Q: What surface does the binder cover? The target is an XRE-family helix-turn-helix transcriptional regulator from Eubacteriales, possibly just one domain of it.

Target sequence: MKLGEKIKLVRKHRGLTQRELGERLHLDGNAANRIAQYESGFRTPKESRTKDIAKALNVREENFFTRAETPEDIIRLMIWYDWEHGCGGSVPIDTILLFDNFEEVEKLLKEWYSQKEKLRTRKITGAEYLEWMLQ

Starting binder, a 76-residue minibinder: MSVEEYIESKADEKVEEIIKTLPKEKLKKVTEEQLRFAAAILIFHEKYKKKKEVSDEDKEEFFSYIFKAMDKVFKR

Modelled complex:
Amino acid sequence: MKLGEKIKLVRKHRGLTQRELGERLHLDGNAANRIAQYESGFRTPKESRTKDIAKALNVREENFFTRAETPEDIIRLMIWYDWEHGCGGSVPIDTILLFDNFEEVEKLLKEWYSQKEKLRTRKITGAEYLEWMLQ
Amino acid sequence: MSVEEYIESKADEKVEEIIKTLPKEKLKKVTEEQLRFAAAILIFHEKYKKKKEVSDEDKEEFFSYIFKAMDKVFKR
């Protein structure tokens, strides 16, 4: 998913118009147009603006970057890939034994498995699953 | 070199590293496919951990490969 598409997804998830998001960013007179340009990919926000967008949307900034600094980052990229492809993928829960030194990865894999099961059994909505991904 | 080709070129060595460090009790409980999956994650991490971002093309190539492998290994 391209950055602009992800900004649009999260903005709509927050129930914000393009103008409202632009106002939170303190953009001048054409706030809605500037947000529309980011969402279409006509303009790419700089890293500092992308962080400001994440803050204005009240989500972790990592959602808007493709970082792979930690094994947890990689699992979060896998979570987004799975969502983008219909949430039909397997969770590698059995690999927890191979990551003893990665407590954050183990915790994240257990959470991901639990959230996928709740979604499959309709205990949470797609919006609630997306909210979990964003945090 | 594709991400898949890169991972496959390093996979045997990485699996041997995991086997040397994994406690014997855990080693008895894992398949070679699980070891190769873990190796692929660690190889990807090592390649990209110092890079600013992973390209969309590399991300798509790596995760299409990984999820295909996971569906064979973790079908439960």

A: It covers a largely hydrophobic helix face bearing the target's Ile74, Leu77, Met78 and Tyr81, the loop from Thr66 to Thr70 before it, and a stretch around Pro92, Thr95 and Leu98. The binder mainly uses its third and fourth helices and the loop between them. All structures and binding effects here are computed, not measured in a laboratory.

Q: If we swap in H45D/E60Q, does the binder's predicted hold change?

A: Yes, it loses a great deal. The binder's His45 hydrogen-bonds to the backbone of target Glu69 and rests against Thr70, Pro71 and Ile74, whereas Asp45 only grazes Pro71. Binder Gln60 gives up Glu60's contact with target Tyr81, and the pose shifts. A short acid is plausibly a poor substitute for a ring beside the acidic Glu69.

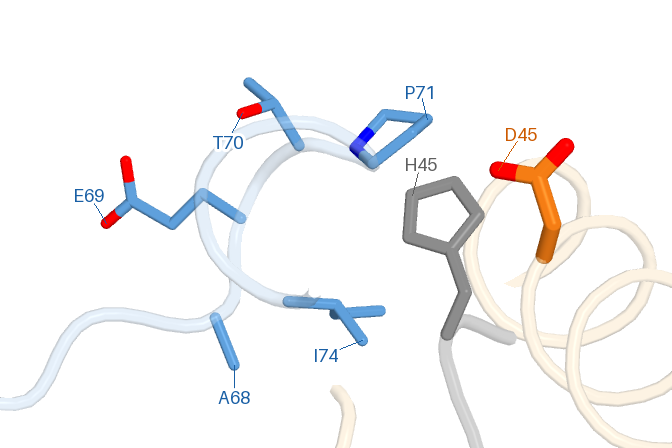
H45D near target Glu69, Pro71 and Ile74, with the old side chain gray, the new one orange and target residues blue. Throughout, dashed lines are the polar contacts of just the one model drawn; the description keeps to bonds found in a majority of the models.

Q: Where is F63Y/F67Y predicted to land relative to the current lead, still the starting design?

A: Far below it. On the fourth helix, binder Phe63 covers target Ile74, Leu77, Met78 and Tyr81, while Phe67 reaches Met78, Tyr81, Asp82, Gly89 and Trp112. Tyr63 gains a hydrogen bond to the target's Leu77 backbone, but both tyrosines lose Met78. This greasy patch seems to accommodate hydroxyls badly.

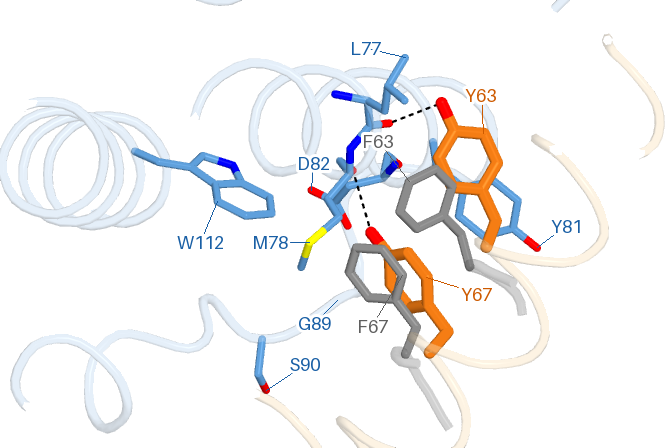
F63Y/F67Y beside target Leu77, Met78, Tyr81 and Trp112.

Q: Is predicted binding worse or better with F63T/F67L?

A: Much worse. Binder Thr63 hardly reaches target Leu77, Leu67 keeps only Tyr81, and the binder settles differently. Together, these smaller side chains probably leave too much of the target helix uncovered.

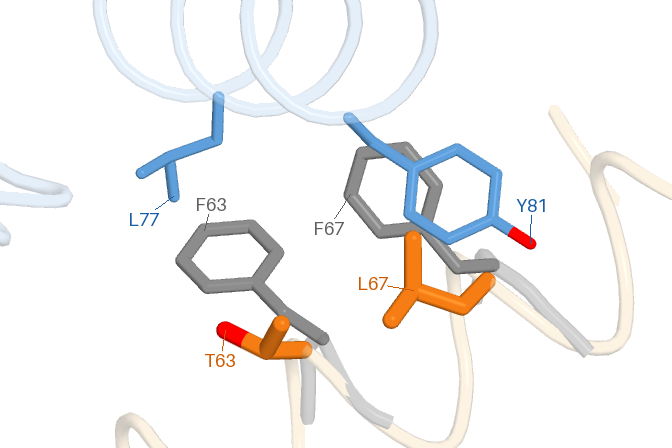
F63T/F67L near target Leu77 and Tyr81, with the old binder laid onto the new pose.

Q: Up, down or flat: modelled binding after F37T/V54I?

A: Up, and this becomes the current lead. Binder Thr37, on the third helix, drops the phenylalanine's contacts with target Pro92 and Thr95. In the loop, Ile54 brushes target Thr66, Ala68 and Leu77 without Val54's backbone hydrogen bonds to Thr66. Binder His45 adds a bond to the target's Ala68 backbone, but the contacts do not really explain the gain.

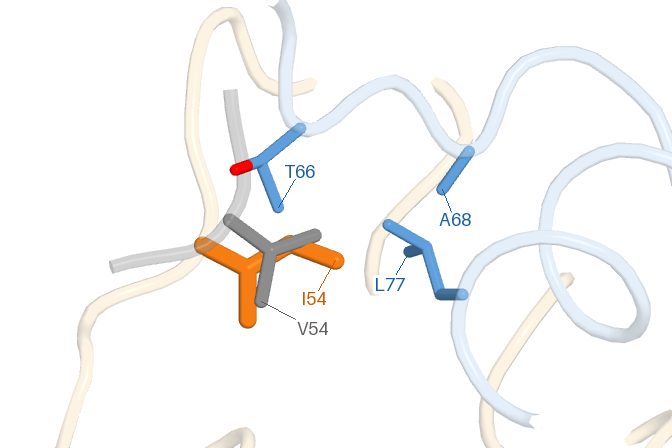
V54I beside target Thr66, Ala68 and Leu77.

Q: With H45N/K49R, is the binder expected to hold on any differently?

A: Yes, it loses hold. Binder Asn45 keeps the bond to the target's Ala68 backbone and the Ile74 contact, but loses Glu69, Thr70 and Pro71. Arg49 only skims target Glu69, where Lys49 sits snugly. An amide may copy part of histidine's hydrogen bonding without supplying its flat surface.

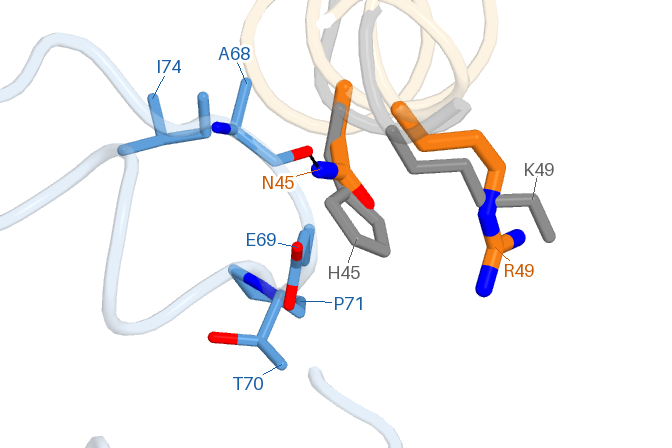
H45N/K49R along the target's Ala68 to Pro71, with Ile74.

Q: Where do the predictions put Q34I/M70K against the current lead?

A: Below it. Binder Ile34 trades a hydrogen bond to target Asp94 for nonpolar contact with Asp94, Thr95 and Leu98. Lys70, on the fourth helix, loses methionine's contact with target Met78 and only brushes Ser90 and Pro92. Either the missing bond or a charge in a nonpolar spot could be responsible.

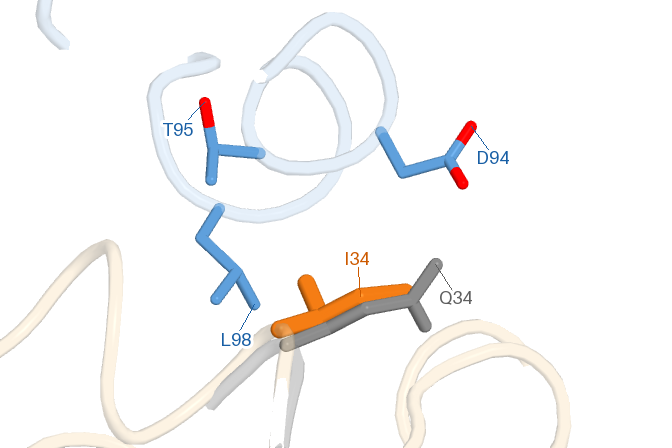
Q34I beside target Asp94, Thr95 and Leu98.

Q: Does binding come out worse or better in the model with V30M/F63Y?

A: Far worse, and no reliable bound arrangement emerges, so the new contacts cannot be read. In the current lead, binder Val30 touches target Leu98, and Phe63 lies on Leu77, Met78 and Tyr81. Tyr63 has now appeared with different partners in poor designs, which casts suspicion on it.

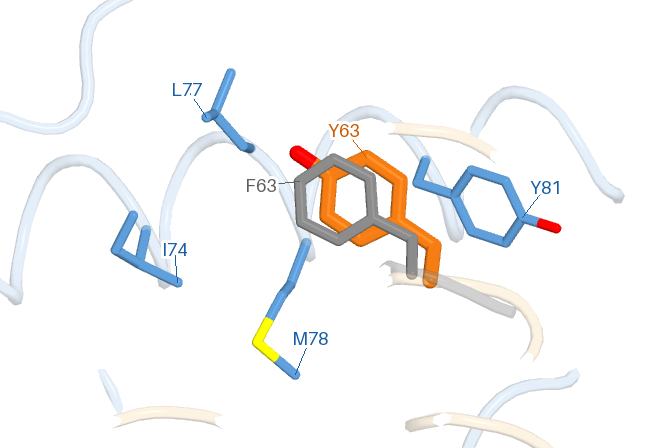
F63Y with target Ile74, Leu77, Met78 and Tyr81.

Q: Is predicted binding up, down or flat after H45D/I54T?

A: Sharply down, again without a trustworthy pose. These changes remove the binder's His45 ring and make position 54 more polar. Both face the target loop around Ala68, so the pair may undermine the same attachment.

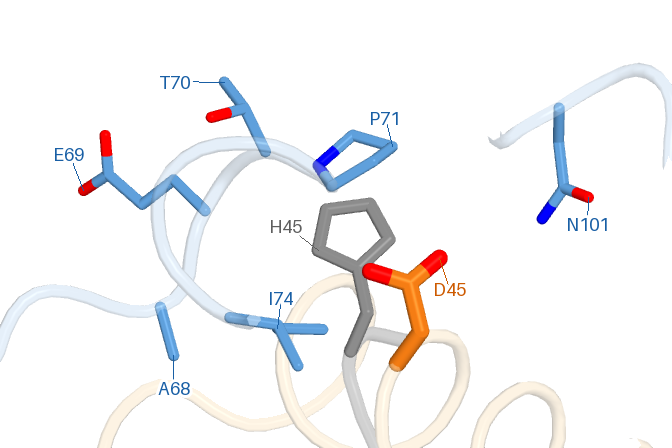
H45D with target Ala68, Glu69, Pro71 and Ile74.

Q: If we swap in A38V/F74K, does the modelled grip change?

A: Yes, it holds on better, and the current lead now carries both. Binder Val38 touches target Thr95 and Phe99, where alanine touches Leu98 and Phe99, and binder Ile18 and Leu22 also gather on Phe99. Near the binder's end, Lys74 exchanges the ring's contacts with target Ser90 and Pro92 for a hydrogen bond to the Gly88 backbone. The hydrophobic cluster or the new bond could account for the gain.

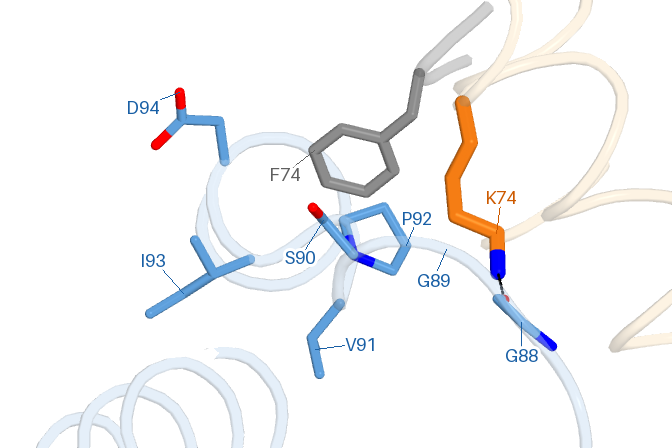
F74K beside target Gly88, Ser90 and Pro92.

Q: Where is E60V/M70A expected to land relative to that design?

A: Far below it. Binder Glu60, though close to the like charge of target Glu84, touches Tyr81 and hydrogen-bonds to His85. Val60 retains only a faint touch on Tyr81. Binder Ala70 contacts target Ser90 and Pro92 but loses Met78. Relieving the repulsion apparently does not make up for these losses.

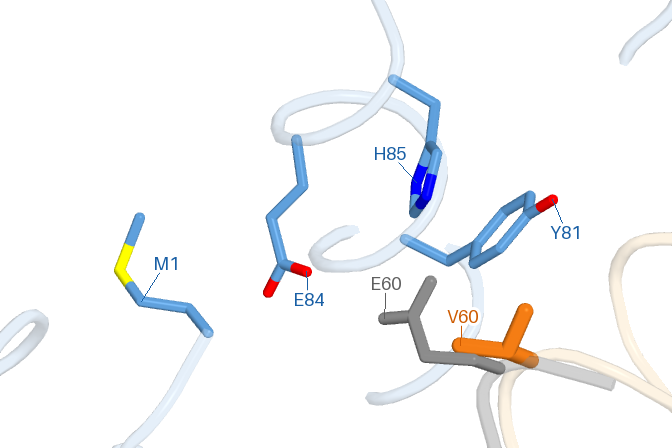
E60V near target Tyr81, Glu84 and His85.

Q: Is computed binding worse or better with E60R/F63Y?

A: Much worse. Binder Arg60 might seem a natural partner for target Glu84, but it finds no lasting contact, and the bond to His85 disappears. Tyr63 again loses target Met78. With tyrosine present, this step cannot tell us what arginine alone would do.

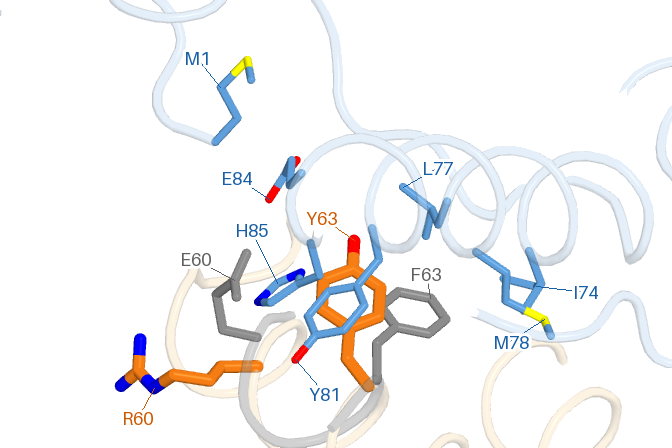
E60R/F63Y near target Leu77, Met78, Tyr81, Glu84 and His85.

Q: Up, down or flat: predicted binding after T37F/F63L?

A: Up, and both changes enter the current lead. The restored binder Phe37 covers target Pro92, Thr95 and Ile96, where threonine has no stable partner. Leu63 keeps phenylalanine's contacts with target Leu77, Met78 and Tyr81, and binder Ile41 and Phe62 pick up target Ile74. The credit cannot be divided, but position 63 evidently can do without an aromatic ring.

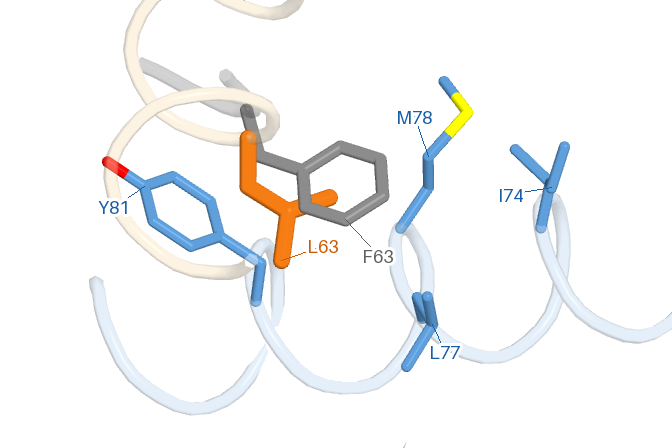
F63L against target Ile74, Leu77, Met78 and Tyr81.

Q: Is the binder predicted to hold on any differently with V30A/I54V?

A: Not really, so the current lead stays. Binder Ala30 still touches target Leu98. Val54 loses the contacts Ile54 now makes with target Arg67 and Ala68, but keeps the backbone-to-backbone hydrogen bond with Thr66. That pairing may matter more than the extra methyl group.

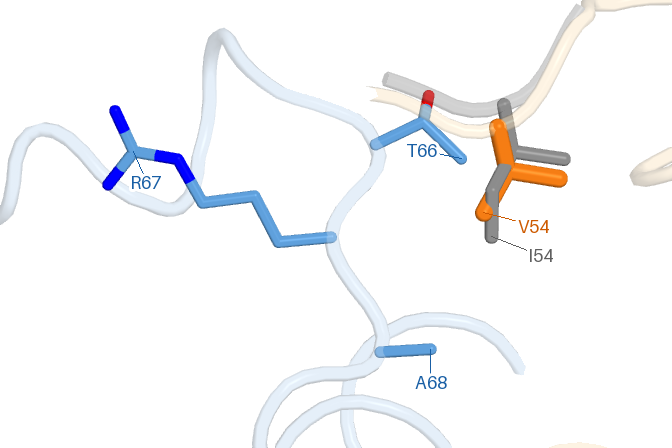
I54V beside target Thr66, Arg67 and Ala68.

Q: Where does I41L/K59F fall in the predictions, relative to the current lead?

A: Far below it. Binder Leu41 keeps target Ile74 and exchanges Phe102 for Pro71, Ile75 and Phe99. Phe59 keeps lysine's contact with target Thr66 and adds Leu77. Elsewhere, binder Ile54 loses target Arg67 and Phe67 loses Cys87. The contacts offer no clear reason for so large a drop, and touching more residues need not mean fitting better.

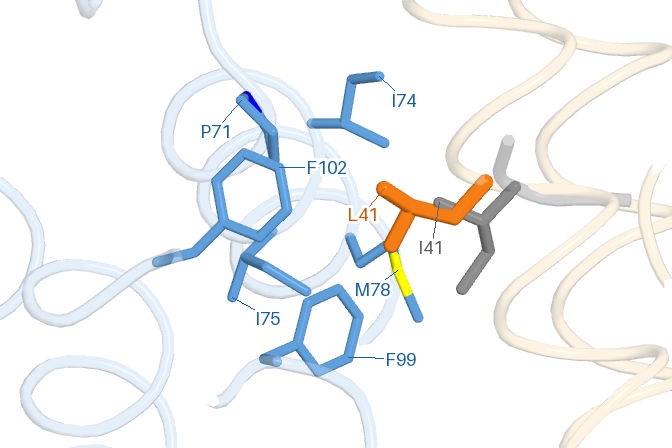
I41L among target Pro71, Ile74, Ile75, Phe99 and Phe102.

Q: Is binding expected to be worse or better with L63K/K74Y?

A: Far worse. Binder Lys63 keeps target Leu77 but loses Met78 and Tyr81. Tyr74 rests on target Pro92, giving up the hydrogen bond that Lys74 now makes to the Ser90 backbone. The salt bridge from binder Lys52 to target Glu47 goes too. A charge on the hydrophobic helix face is the likelier culprit.

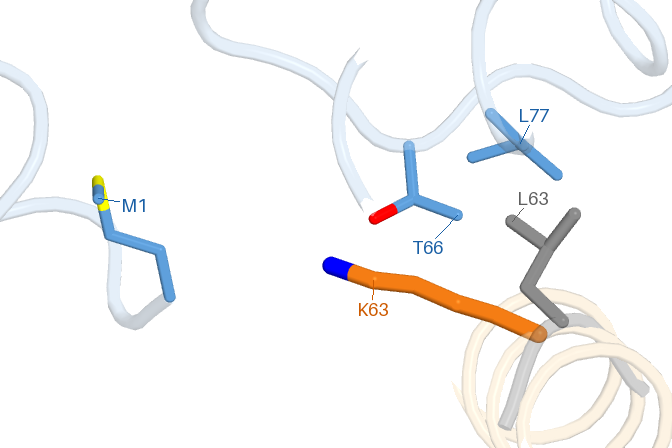
L63K near target Met1, Thr66 and Leu77, with the old binder laid onto the new pose.

Q: Up, down or flat: computed binding after L22I/V38A?

A: Flat, and neither is kept. Binder Ile22 touches target Leu98 instead of Phe99, Ala38 contacts both, and binder Leu42 also reaches Phe99. This patch seems to accept several arrangements of aliphatic side chains, so Val38 looks dispensable, at least alongside Ile22.

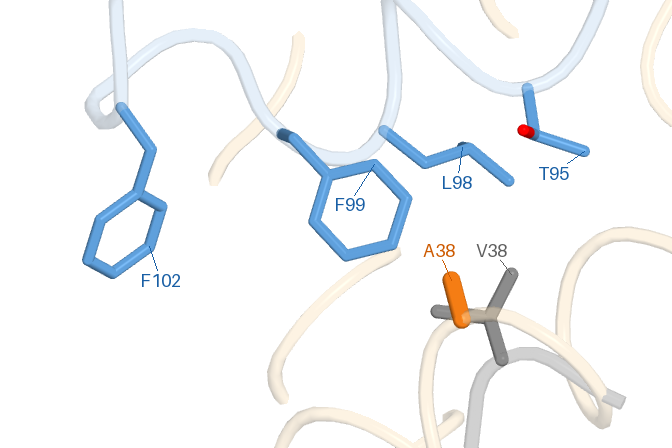
V38A near target Thr95, Leu98, Phe99 and Phe102.

Q: If we swap in I18V/F67L, does the predicted hold differ?

A: Yes, it weakens. On the first helix, binder Val18 loses target Phe99 and just brushes Leu98. Leu67 again keeps only target Tyr81, surrendering Met78, Asp82 and Cys87. Leucine serves at position 63 but seems too small to span this site, though the shorter Val18 may share the blame.

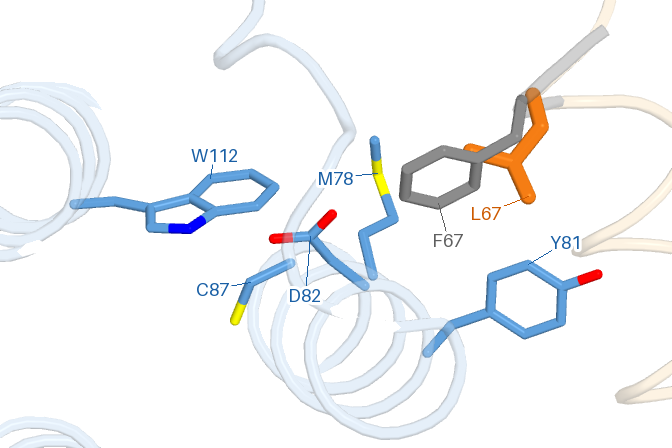
F67L beside target Met78, Tyr81, Asp82 and Cys87.

Q: Where is F62R/M70L modelled to land against the current lead?

A: Far below it. Binder Arg62 abandons the ring's contact with target Ile74 and only grazes Ala68, while Leu70 touches Tyr81 instead of methionine's Pro92. Binder Ile41 loses target Ile74 as well. Uncovering that hydrophobic residue is a plausible cost, and branched leucine may not follow methionine's path.

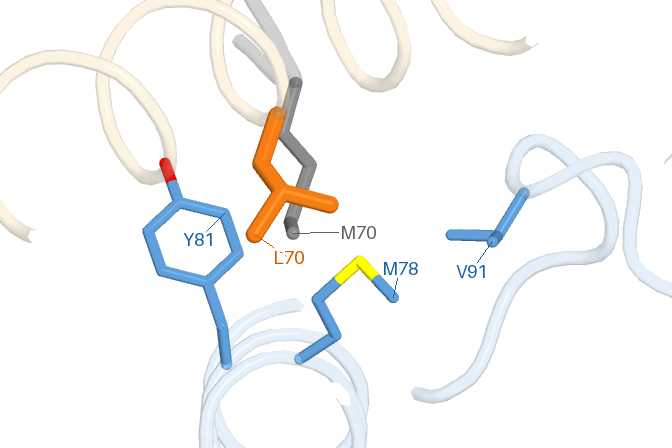
M70L near target Met78, Tyr81 and Val91, with the old binder laid onto the new pose.

Q: Is predicted binding worse or better with K26L/L42F?

A: Neither, so the current lead stands. On the second helix, binder Leu26 loses lysine's salt bridge to target Asp100 and its bond to the Leu98 backbone, only skimming Leu97. Phe42 keeps target Phe102 and exchanges Asn101 for Pro71 and Phe99. The ring may offset the polar losses, or both changes may matter little.

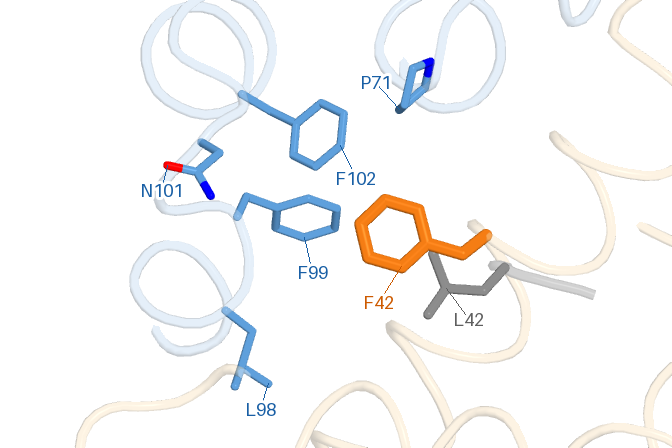
L42F among target Pro71, Phe99, Asn101 and Phe102.

Q: Which design is best overall?

A: The one reached with T37F/F63L. It differs from the start by A38V/V54I/F63L/F74K, with Phe37 restored. Its predicted binding is far better than the starting design's, and its modelled interface is confident.

Final binder: MSVEEYIESKADEKVEEIIKTLPKEKLKKVTEEQLRFVAAILIFHEKYKKKKEISDEDKEEFLSYIFKAMDKVKKR

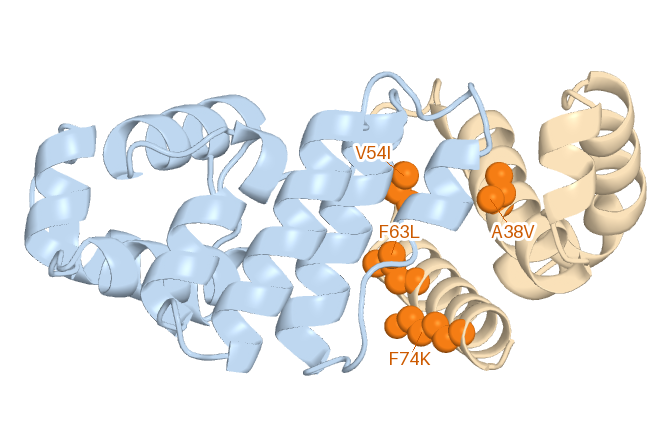
The whole final complex, with the target pale blue, the binder pale orange and side chains that differ from the start as orange spheres.

Q: What does this target want from a binder?

A: The predictions favor hydrophobic cover of the target's Ile74, Leu77, Met78 and Tyr81, with leucine or phenylalanine at binder position 63, phenylalanine at 62 and 67, and isoleucine at 41. Along the target's Thr66 to Glu69 loop, they favor binder His45, which combines ring contact with backbone hydrogen bonding, and isoleucine or valine at 54.

The best design also sets Phe37 and Met70 against target Pro92, bonds Lys74 to the target backbone nearby, and gathers aliphatic residues around target Leu98 and Phe99, where substitution is better tolerated.

The changes to avoid are tyrosine, threonine or lysine at binder position 63, tyrosine or leucine at 67, and aspartate or asparagine at 45. Every design replacing binder Met70 or Glu60 also fares worse, despite Glu60's like-charged neighbor on the target. Because all changes come in pairs, these preferences are inferences, firmest where they recur with different partners.